Biochemist: The target is a relaxase/mobilization nuclease domain-containing protein from Lactobacillales, perhaps just one domain of it. What catches my eye is a phenylalanine on a helix at the binding site, flanked by charged and polar neighbors. The binder is a minibinder of 72 residues. Here are the two sequences.

Target: PTWKDQIRQAVDHTMQNPLIRDFQAFQADLKQQAVKVWERGKHLTYQLLGTNYKSRGTKLGLDYEKETIFNELASRQTQARINQQPVRTINATIDPAQSNPGRTPKLPGHSDSTASHS
Starting binder: QLKHFSEESKKIFKFYLKEFIKIYKKNNGKDFEKIKKEFKKRYGKDFEDASEQILDWMLENFYRKAKKELKQ

In silico complex, binder last:
């Protein structure tokens, strides 16, 4: 296994723990696995501690990019708050029409709707 | 594959991105700080206090995506 594979394995392990919900927790858990991570602009940089081996997340793959990690962590924050609500509803998040499988609205064919891009 | 951005998280991301784009369009894509403040006023309580860093990054990411999506 390469040194990049060692970093990938550490990040994979950390992200399997759903209690990792912010960057500080992400950093701390990786540190337990001898991996340092820090932000450099729009990138994350990972380093095996005790070595000069470091790599941007983009060089490790899409799963290790700042965008992927931070999107997941942000979503975990909202999931934690949803799970703490007594009624278990996301009034600002869920459209009642969309939460019912038999009530999916059809999109209008006019330019007023948001067009999807792929 | 994206094993670190779950399908559940994608659904949540997609909802907030759609809400951000509505605010973005309302402001004609101008003044990111105003758009950010308006989003935080409506949805800031949906996020934990733990990381203003993550929320700010997410909104910058949303702004880039909105610009890219609506340029065409």
């Amino acid at each position: 296994p390469t040194w990049k594979d060692q970093i990938r394995q550490a990040v994979d392990h950390t992200m399997q723990n759903p209690l990792i919900r912010d960057f500080q927790a992400f950093q701390a858990d990786l540190k337990q696995q001898a991996v340092k991570v820090w932000e450099r602009g729009k990138h994350l940089t990972y380093q095996l501690l005790g070595t000069n081996y470091k790599s941007r997340g983009t060089k490790l793959g899409l799963d290790y990019e700042k965008e992927t990690i931070f999107n997941e962590l942000a979503s975990r924050q909202t999931q934690a708050r949803i799970n703490q609500q007594p009624v278990r509803t996301i009034n600002a998040t869920i459209d009642p029409a969309q939460s019912n499988p038999g009530r999916t609205p059809k999109l209008p064919g006019h330019s007023d709707s948001t067009a999807s891009h792929s | 594959q994206l094993k670190h951005f779950s399908e559940e998280s994608k659904k949540i991301f997609k909802f907030y991105l759609k809400e951000f784009i509505k605010i973005y369009k309302k402001n004609n894509g101008k003044d990111f700080e105003k758009i950010k403040k308006e989003f935080k006023k409506r949805y800031g309580k949906d996020f934990e206090d733990a990381s203003e860093q993550i929320l700010d990054w997410m909104l910058e990411n949303f702004y880039r995506k909105a610009k890219k999506e609506l340029k065409q």

What does the starting design do with that phenylalanine?

Structural biologist: It is target Phe70, and binder Trp57 and Ile54, both on the third helix, rest against it. At the other end of the site, the binder's N-terminal loop meets target Asp12 and Asp63, with Lys3 forming a salt bridge to Asp12. Everything here is computed, not measured: both the complexes and the effects on binding are predictions, judged by interface score. The starting design is the first reference.

Biochemist: Take the mutant Glu8→Ser + Ser9→Thr + Phe15→Tyr + Asp46→Asn. The first three swaps sit on the first helix, the fourth in a loop. How does it fare?

Structural biologist: It is predicted to be harmful, so the reference stays. Ser9 is the busiest of the four, hydrogen bonding to target Glu72 and Gln79, with a backbone hydrogen bond to Ser75. The other three make only slight contacts. The mutant's placement is too uncertain to read new contacts, and the swaps can't be separated. Threonine's extra bulk at position 9 may be unwelcome.

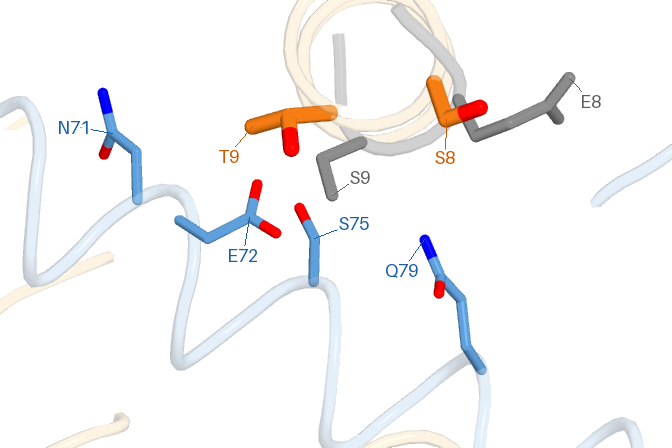
Close-up of Glu8→Ser and Ser9→Thr laid onto the earlier design's pose, with old side chains gray, new ones orange, and target Asn71, Glu72, Ser75 and Gln79 blue. The close-ups each come from a single predicted structure, whose polar contacts are dashed; the text counts only contacts that most of the models share.

Biochemist: Next, a single swap in the N-terminal loop: Leu2→Glu.

Structural biologist: Inferior by the score, and not carried forward. Leu2 lies against target Leu62 and Asp63. Glutamate replaces a nonpolar side chain with a negative charge near an aspartate, which probably suits neither neighbor. The model gives no dependable position for the mutant.

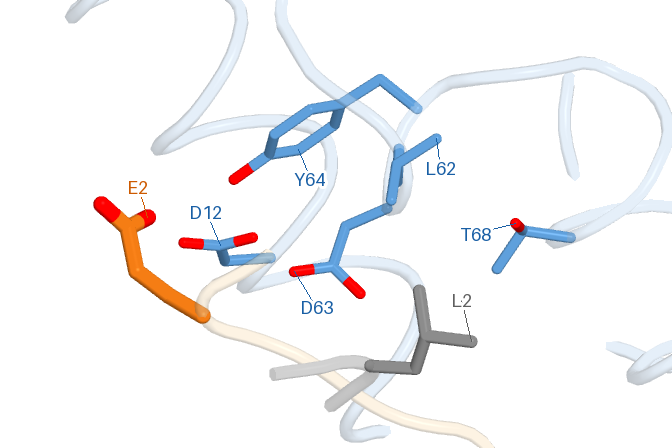
Close-up of Leu2→Glu laid onto the earlier design's pose, with target Asp12, Leu62, Asp63, Tyr64 and Thr68.

Biochemist: And its neighbor alone, Lys3→Tyr?

Structural biologist: That swap is predicted to be harmful too, and the reference holds. Lys3 has a salt bridge with target Asp12, lies against Asp63 and makes a backbone hydrogen bond to it. Tyrosine has no positive charge to offer Asp12, a likely reason for the loss, although the mutant's own contacts can't be read with confidence.

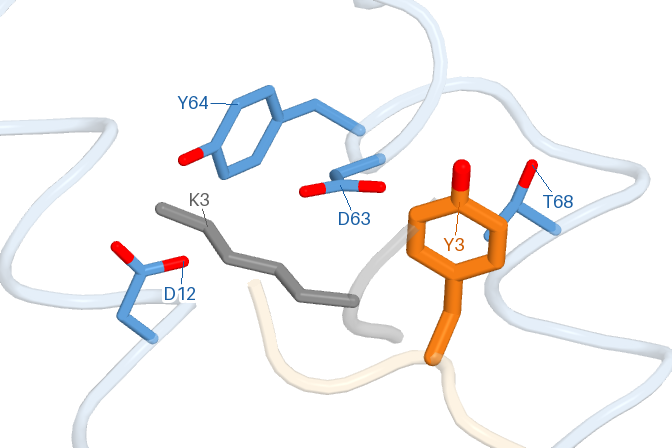
Close-up of Lys3→Tyr, with target Asp12, Asp63, Tyr64 and Thr68.

Biochemist: One more in that loop, paired with a helix position: His4→Phe + Phe15→Lys.

Structural biologist: The pair scores below the reference, which is kept. His4 hydrogen bonds to target Asp12 and touches Met15 and Asp63; Phe15 only grazes Thr93. Phenylalanine's side chain can't replace the hydrogen bond to Asp12, which may matter. Still, the swaps come together, and the predicted pose is unreliable.

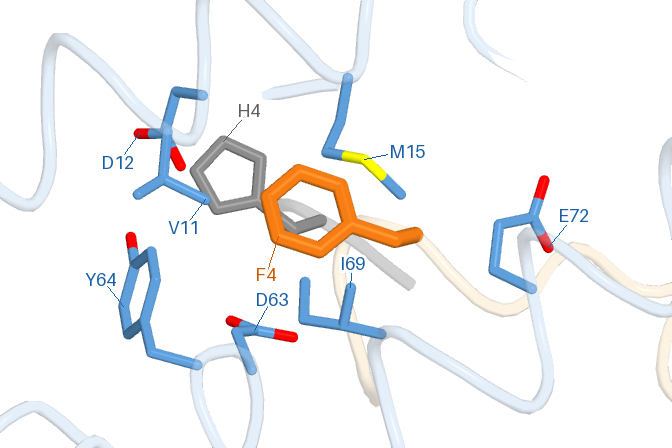
Close-up of His4→Phe, with target Val11, Asp12, Met15, Asp63, Tyr64, Ile69 and Glu72.

Biochemist: Now the third helix: Met58→Leu + Asn61→Gln.

Structural biologist: This mutant is predicted to be helpful, and it becomes the reference. Met58 has only a slight contact with target Ala74, whereas Leu58 rests firmly against it, a plausible match of nonpolar groups. Asn61 grazes Glu67 and Asn71; Gln61 has no steady partner. The pose also shifts, giving Ser9 a hydrogen bond to Arg81, so the gain can't be assigned to one swap.

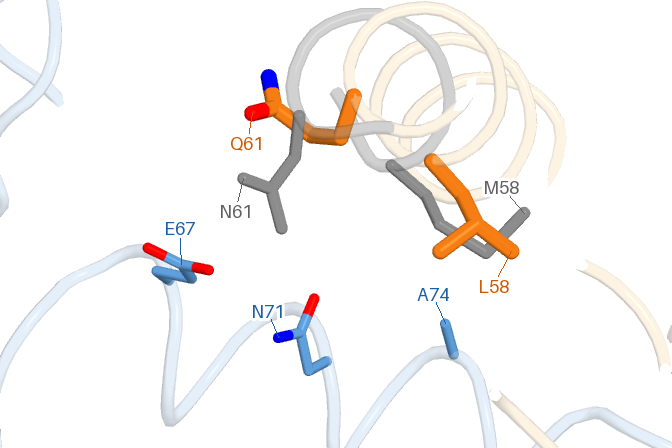
Close-up of Met58→Leu and Asn61→Gln, with target Glu67, Asn71 and Ala74.

Biochemist: On that new reference, try Phe5→His + Glu8→Val + Tyr16→Arg + Leu58→Gln.

Structural biologist: Inferior by the score, despite several new hydrogen bonds. His5 bonds to target Glu72, Arg16 to Thr78 and the backbone of Ala74, and Gln58 to Asn71. Meanwhile, Val8 leaves Arg81 for Gln79, and Ser9 loses its bond to Arg81. Trading nonpolar Leu58 for a polar side chain also gives up the contact with Ala74, perhaps part of the cost. The reference is unchanged.

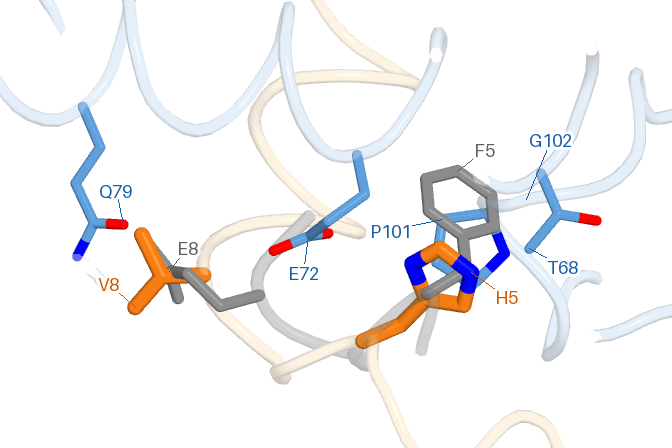
Close-up of Phe5→His and Glu8→Val, the old binder laid onto the new pose, with target Thr68, Glu72, Gln79, Pro101 and Gly102.

Biochemist: Back to the residue over Phe70. What does Trp57→Phe do by itself?

Structural biologist: It is superior by a large margin and becomes the reference. Trp57 covers target Lys66, Glu67, Phe70 and Asn71; Phe57 keeps all but Asn71. A smaller aromatic ring may simply fit better here while still meeting Phe70. The pose shifts as well: Glu8 and Ile12 now lie against Gln79, and Lys45 regains a backbone hydrogen bond to Arg81.

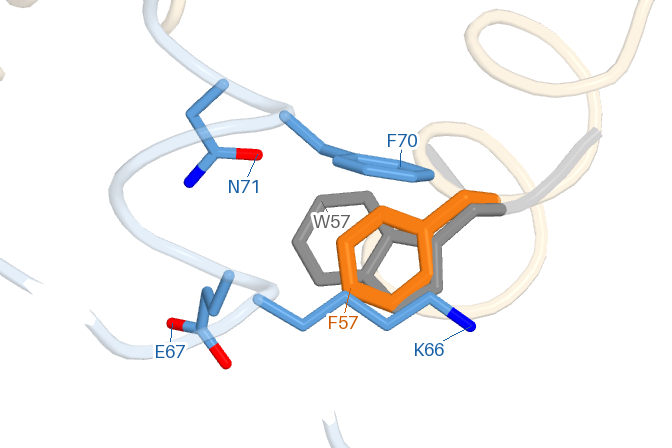
Close-up of Trp57→Phe, the old binder laid onto the new pose, with target Lys66, Glu67, Phe70 and Asn71.

Biochemist: On the first helix, Tyr16→Gln alone?

Structural biologist: Predicted to be harmless: the score is about level, and the reference stays put. Tyr16 rests against target Thr78, while Gln16 hydrogen bonds to it. One kind of contact seems to stand in for the other. Nearby, Glu48 exchanges a salt bridge with Arg21 for one with Arg81.

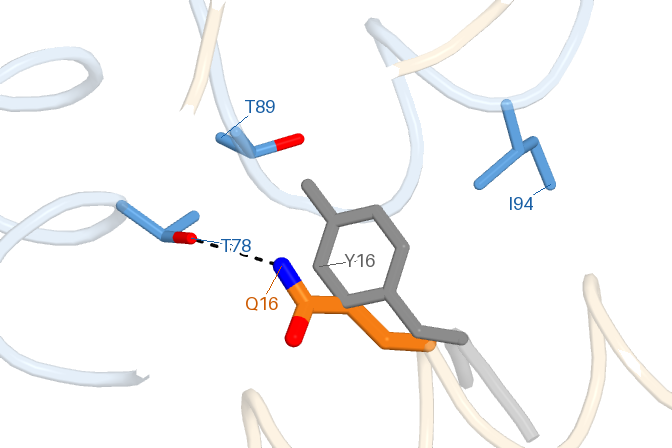
Close-up of Tyr16→Gln, with target Thr78, Thr89 and Ile94.

Biochemist: Then two aromatics at once, Asn27→Tyr + Asp46→Phe.

Structural biologist: Predicted to be strongly harmful, and dropped. Asn27 has no steady contact with the target, and Asp46 only brushes Gln77, Thr78 and Arg81. With so little at stake in the reference, the contacts don't explain the size of the fall. The mutant's pose is not trustworthy, and neither swap can be singled out.

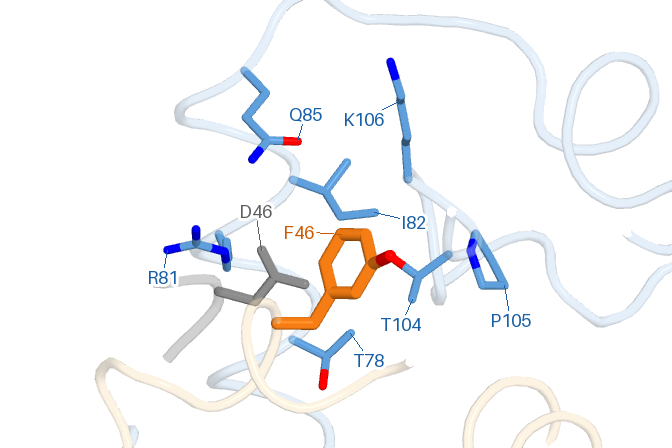
Close-up of Asp46→Phe, with target Thr78, Arg81, Ile82, Gln85, Thr104, Pro105 and Lys106.

Biochemist: What about Glu8→Asp + Gln53→Asp + Ile54→Thr + Lys65→Glu, mostly on the third helix?

Structural biologist: Far inferior by the score, so the reference remains. Gln53 touches target Phe23 and hydrogen bonds to Glu39; Ile54 lies against Phe70, Leu73 and Ala74. Glu8 rests on Gln79, and Lys65 grazes Glu67. Two of the swaps bring negative charge near target glutamates, a likely handicap, but the four are not tested apart and no reliable pose emerges.

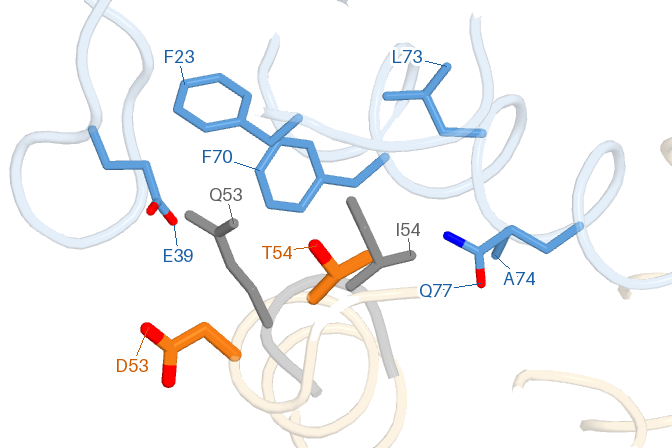
Close-up of Gln53→Asp and Ile54→Thr laid onto the earlier design's pose, with target Phe23, Glu39, Phe70, Leu73, Ala74 and Gln77.

Biochemist: Position 46 again, in other company: Phe5→Val + Tyr16→Gln + Asp46→Phe + Asp49→Glu.

Structural biologist: This one is predicted to be helpful and becomes the reference. Phe46 now lies against target Thr78 and Ile82, with a backbone-to-backbone hydrogen bond to Thr78. Its nonpolar ring plausibly suits Ile82. Gln16 hydrogen bonds to Thr78, Val5 merely grazes Glu72, and Glu49 has no steady contact. Tyr16→Gln was neutral alone, but the other three are not isolated, so Phe46 can't claim the credit.

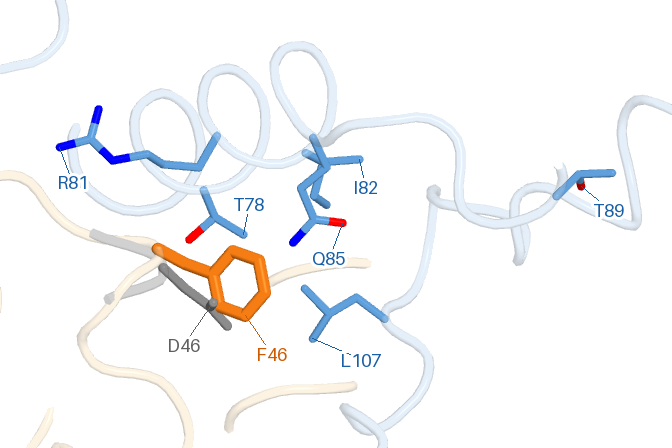
Close-up of Asp46→Phe, with target Thr78, Arg81, Ile82, Gln85, Thr89 and Leu107.

Biochemist: Building on that, Leu2→Trp + Glu8→Val + Lys45→Gln + Phe47→Trp?

Structural biologist: The score drops steeply, and the reference is kept. Trp2 moves from target Leu62 to Asp63. Trp47 still meets Ala74 and adds Gln77, but loses Phe47's backbone hydrogen bond to Arg81. Val8 and Gln45 keep the contacts of the residues they replace. Lys3 loses hydrogen bonds to Asp63 and Tyr64, so the bulkier tryptophans may be disturbing the fit, though no single swap is shown to be at fault.

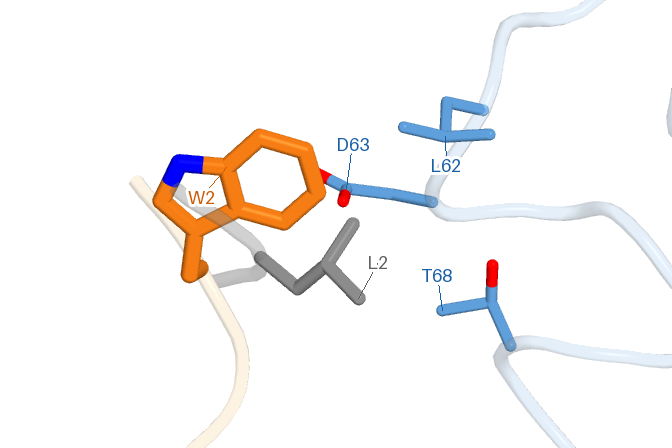
Close-up of Leu2→Trp, with target Leu62, Asp63 and Thr68.

Biochemist: Consider Phe46→Trp + Phe47→His + Phe57→Val + Gln61→Phe.

Structural biologist: Strongly harmful, by prediction; nothing is carried forward. In the reference, Phe46 covers target Thr78 and Ile82, Phe47 lies on Ala74, and Phe57 spans Lys66, Glu67 and Phe70. Gln61 touches Glu67 and hydrogen bonds to Asn71. Valine removes the aromatic ring facing Phe70, one possible cause among four. The mutant has no settled pose.

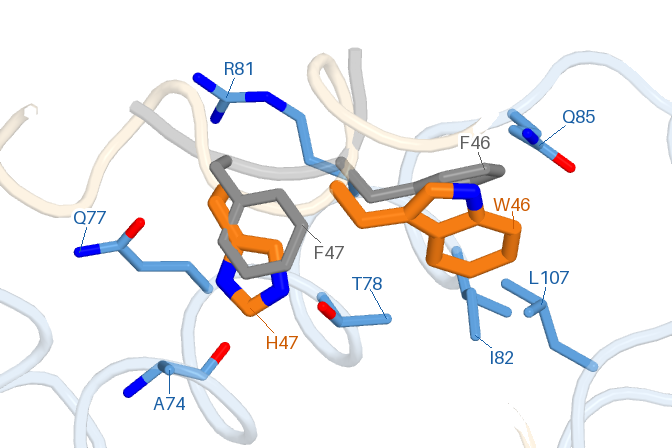
Close-up of Phe46→Trp and Phe47→His laid onto the earlier design's pose, with target Ala74, Gln77, Thr78, Arg81, Ile82, Gln85 and Leu107.

Biochemist: And Phe15→Met + Phe46→Trp + Phe47→Arg + Glu48→Pro?

Structural biologist: Again far below the reference, which stands. Phe15 grazes target Pro108, so little contact is at risk there. Glu48 sits by Asp22, a like charge, yet also touches Gln77 and makes a backbone hydrogen bond to it. Arg47 would put a charge where a nonpolar ring meets Ala74, which may hurt. The pose is unclear, and the effects stay entangled.

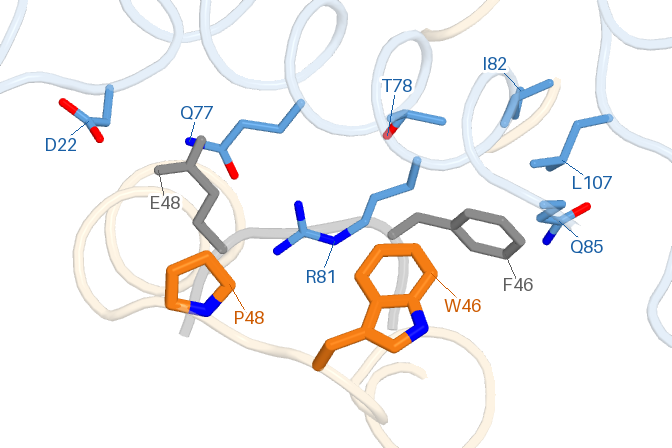
Close-up of Phe46→Trp and Glu48→Pro laid onto the earlier design's pose, with target Asp22, Gln77, Thr78, Arg81, Ile82, Gln85 and Leu107.

Biochemist: Can position 47 be judged alone, with Phe47→Val?

Structural biologist: Yes, and the swap is predicted to be very harmful; the reference keeps Phe47. Valine loses the contact with target Ala74 and the backbone hydrogen bond to Arg81, which it now only grazes. Its neighbors suffer too: Phe46 loses its backbone bond to Thr78, and Glu48 its own to Gln77. Valine is probably too small to hold this loop in place.

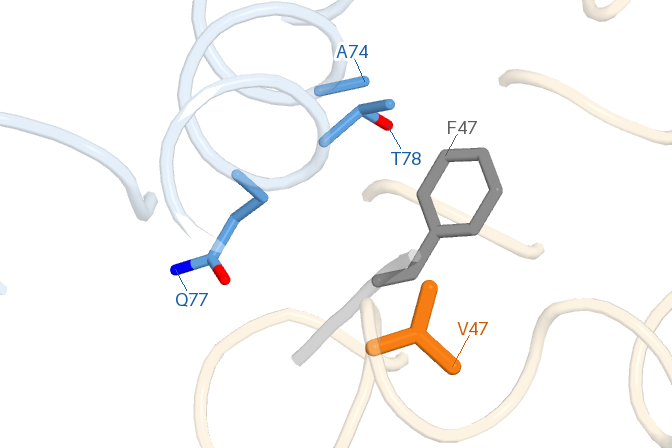
Close-up of Phe47→Val, with target Ala74, Gln77 and Thr78.

Biochemist: Then Phe13→Lys + Phe46→Leu + Gln61→Tyr + Arg64→His.

Structural biologist: Much inferior by the score, and rejected. Phe13 rests against target Asn71, Phe46 against Thr78 and Ile82, and Gln61 against Glu67 with a hydrogen bond to Asn71; Arg64 barely reaches Glu67. Leucine is nonpolar like phenylalanine but smaller and not aromatic, which may cost contact. With four swaps and no dependable pose, that stays a guess.

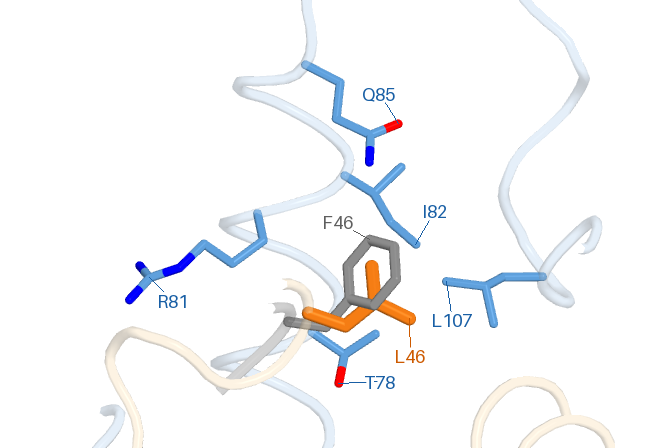
Close-up of Phe46→Leu laid onto the earlier design's pose, with target Thr78, Arg81, Ile82, Gln85 and Leu107.

Biochemist: That was the last mutant. Which design comes out on top?

Structural biologist: The reference that took in Phe5→Val + Tyr16→Gln + Asp46→Phe + Asp49→Glu, on top of Trp57→Phe and Met58→Leu + Asn61→Gln. It is predicted to be far superior to the starting design, with a confident interface. Whether it really binds is unknown.

Best binder: QLKHVSEESKKIFKFQLKEFIKIYKKNNGKDFEKIKKEFKKRYGKFFEEASEQILDFLLEQFYRKAKKELKQ

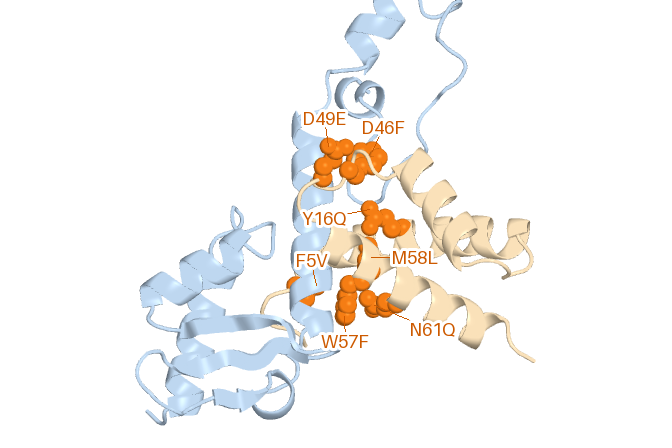
The whole final complex, target pale blue and binder pale orange, with the side chains that differ from the start as orange spheres.

Biochemist: So what does this target want from a binder?

Structural biologist: The predictions favor three things.

First, aromatic and nonpolar side chains along the target helix from Lys66 to Ile82. Phenylalanine at 57, facing Phe70, has the clearest support, since it beats tryptophan in a single swap. Phe47, by Ala74 and Arg81, is next: valine alone is very harmful, and histidine, arginine and tryptophan all appear in losing groups. Ile54 and Leu58 fit the pattern, as does Phe46 beside Ile82, but these were only tested in company, and Phe46 appears in both a losing and a winning group.

Second, an N-terminal loop matched to the target's acidic patch. Keep lysine at 3 for Asp12 and leucine at 2 by Leu62; single swaps to tyrosine and glutamate, respectively, are harmful. His4, which hydrogen bonds to Asp12, looks worth keeping, with less certainty.

Third, polar side chains at the edges: Ser9 toward Glu72, Gln53 toward Glu39, and Gln61 toward Asn71. Position 16 is tolerant, as tyrosine and glutamine score alike.

What to avoid is added negative charge near Asp63, Glu39 or Glu67, and loss of the ring at 47. Nor should new hydrogen bonds be taken as proof of progress: one mutant gains several and still scores worse.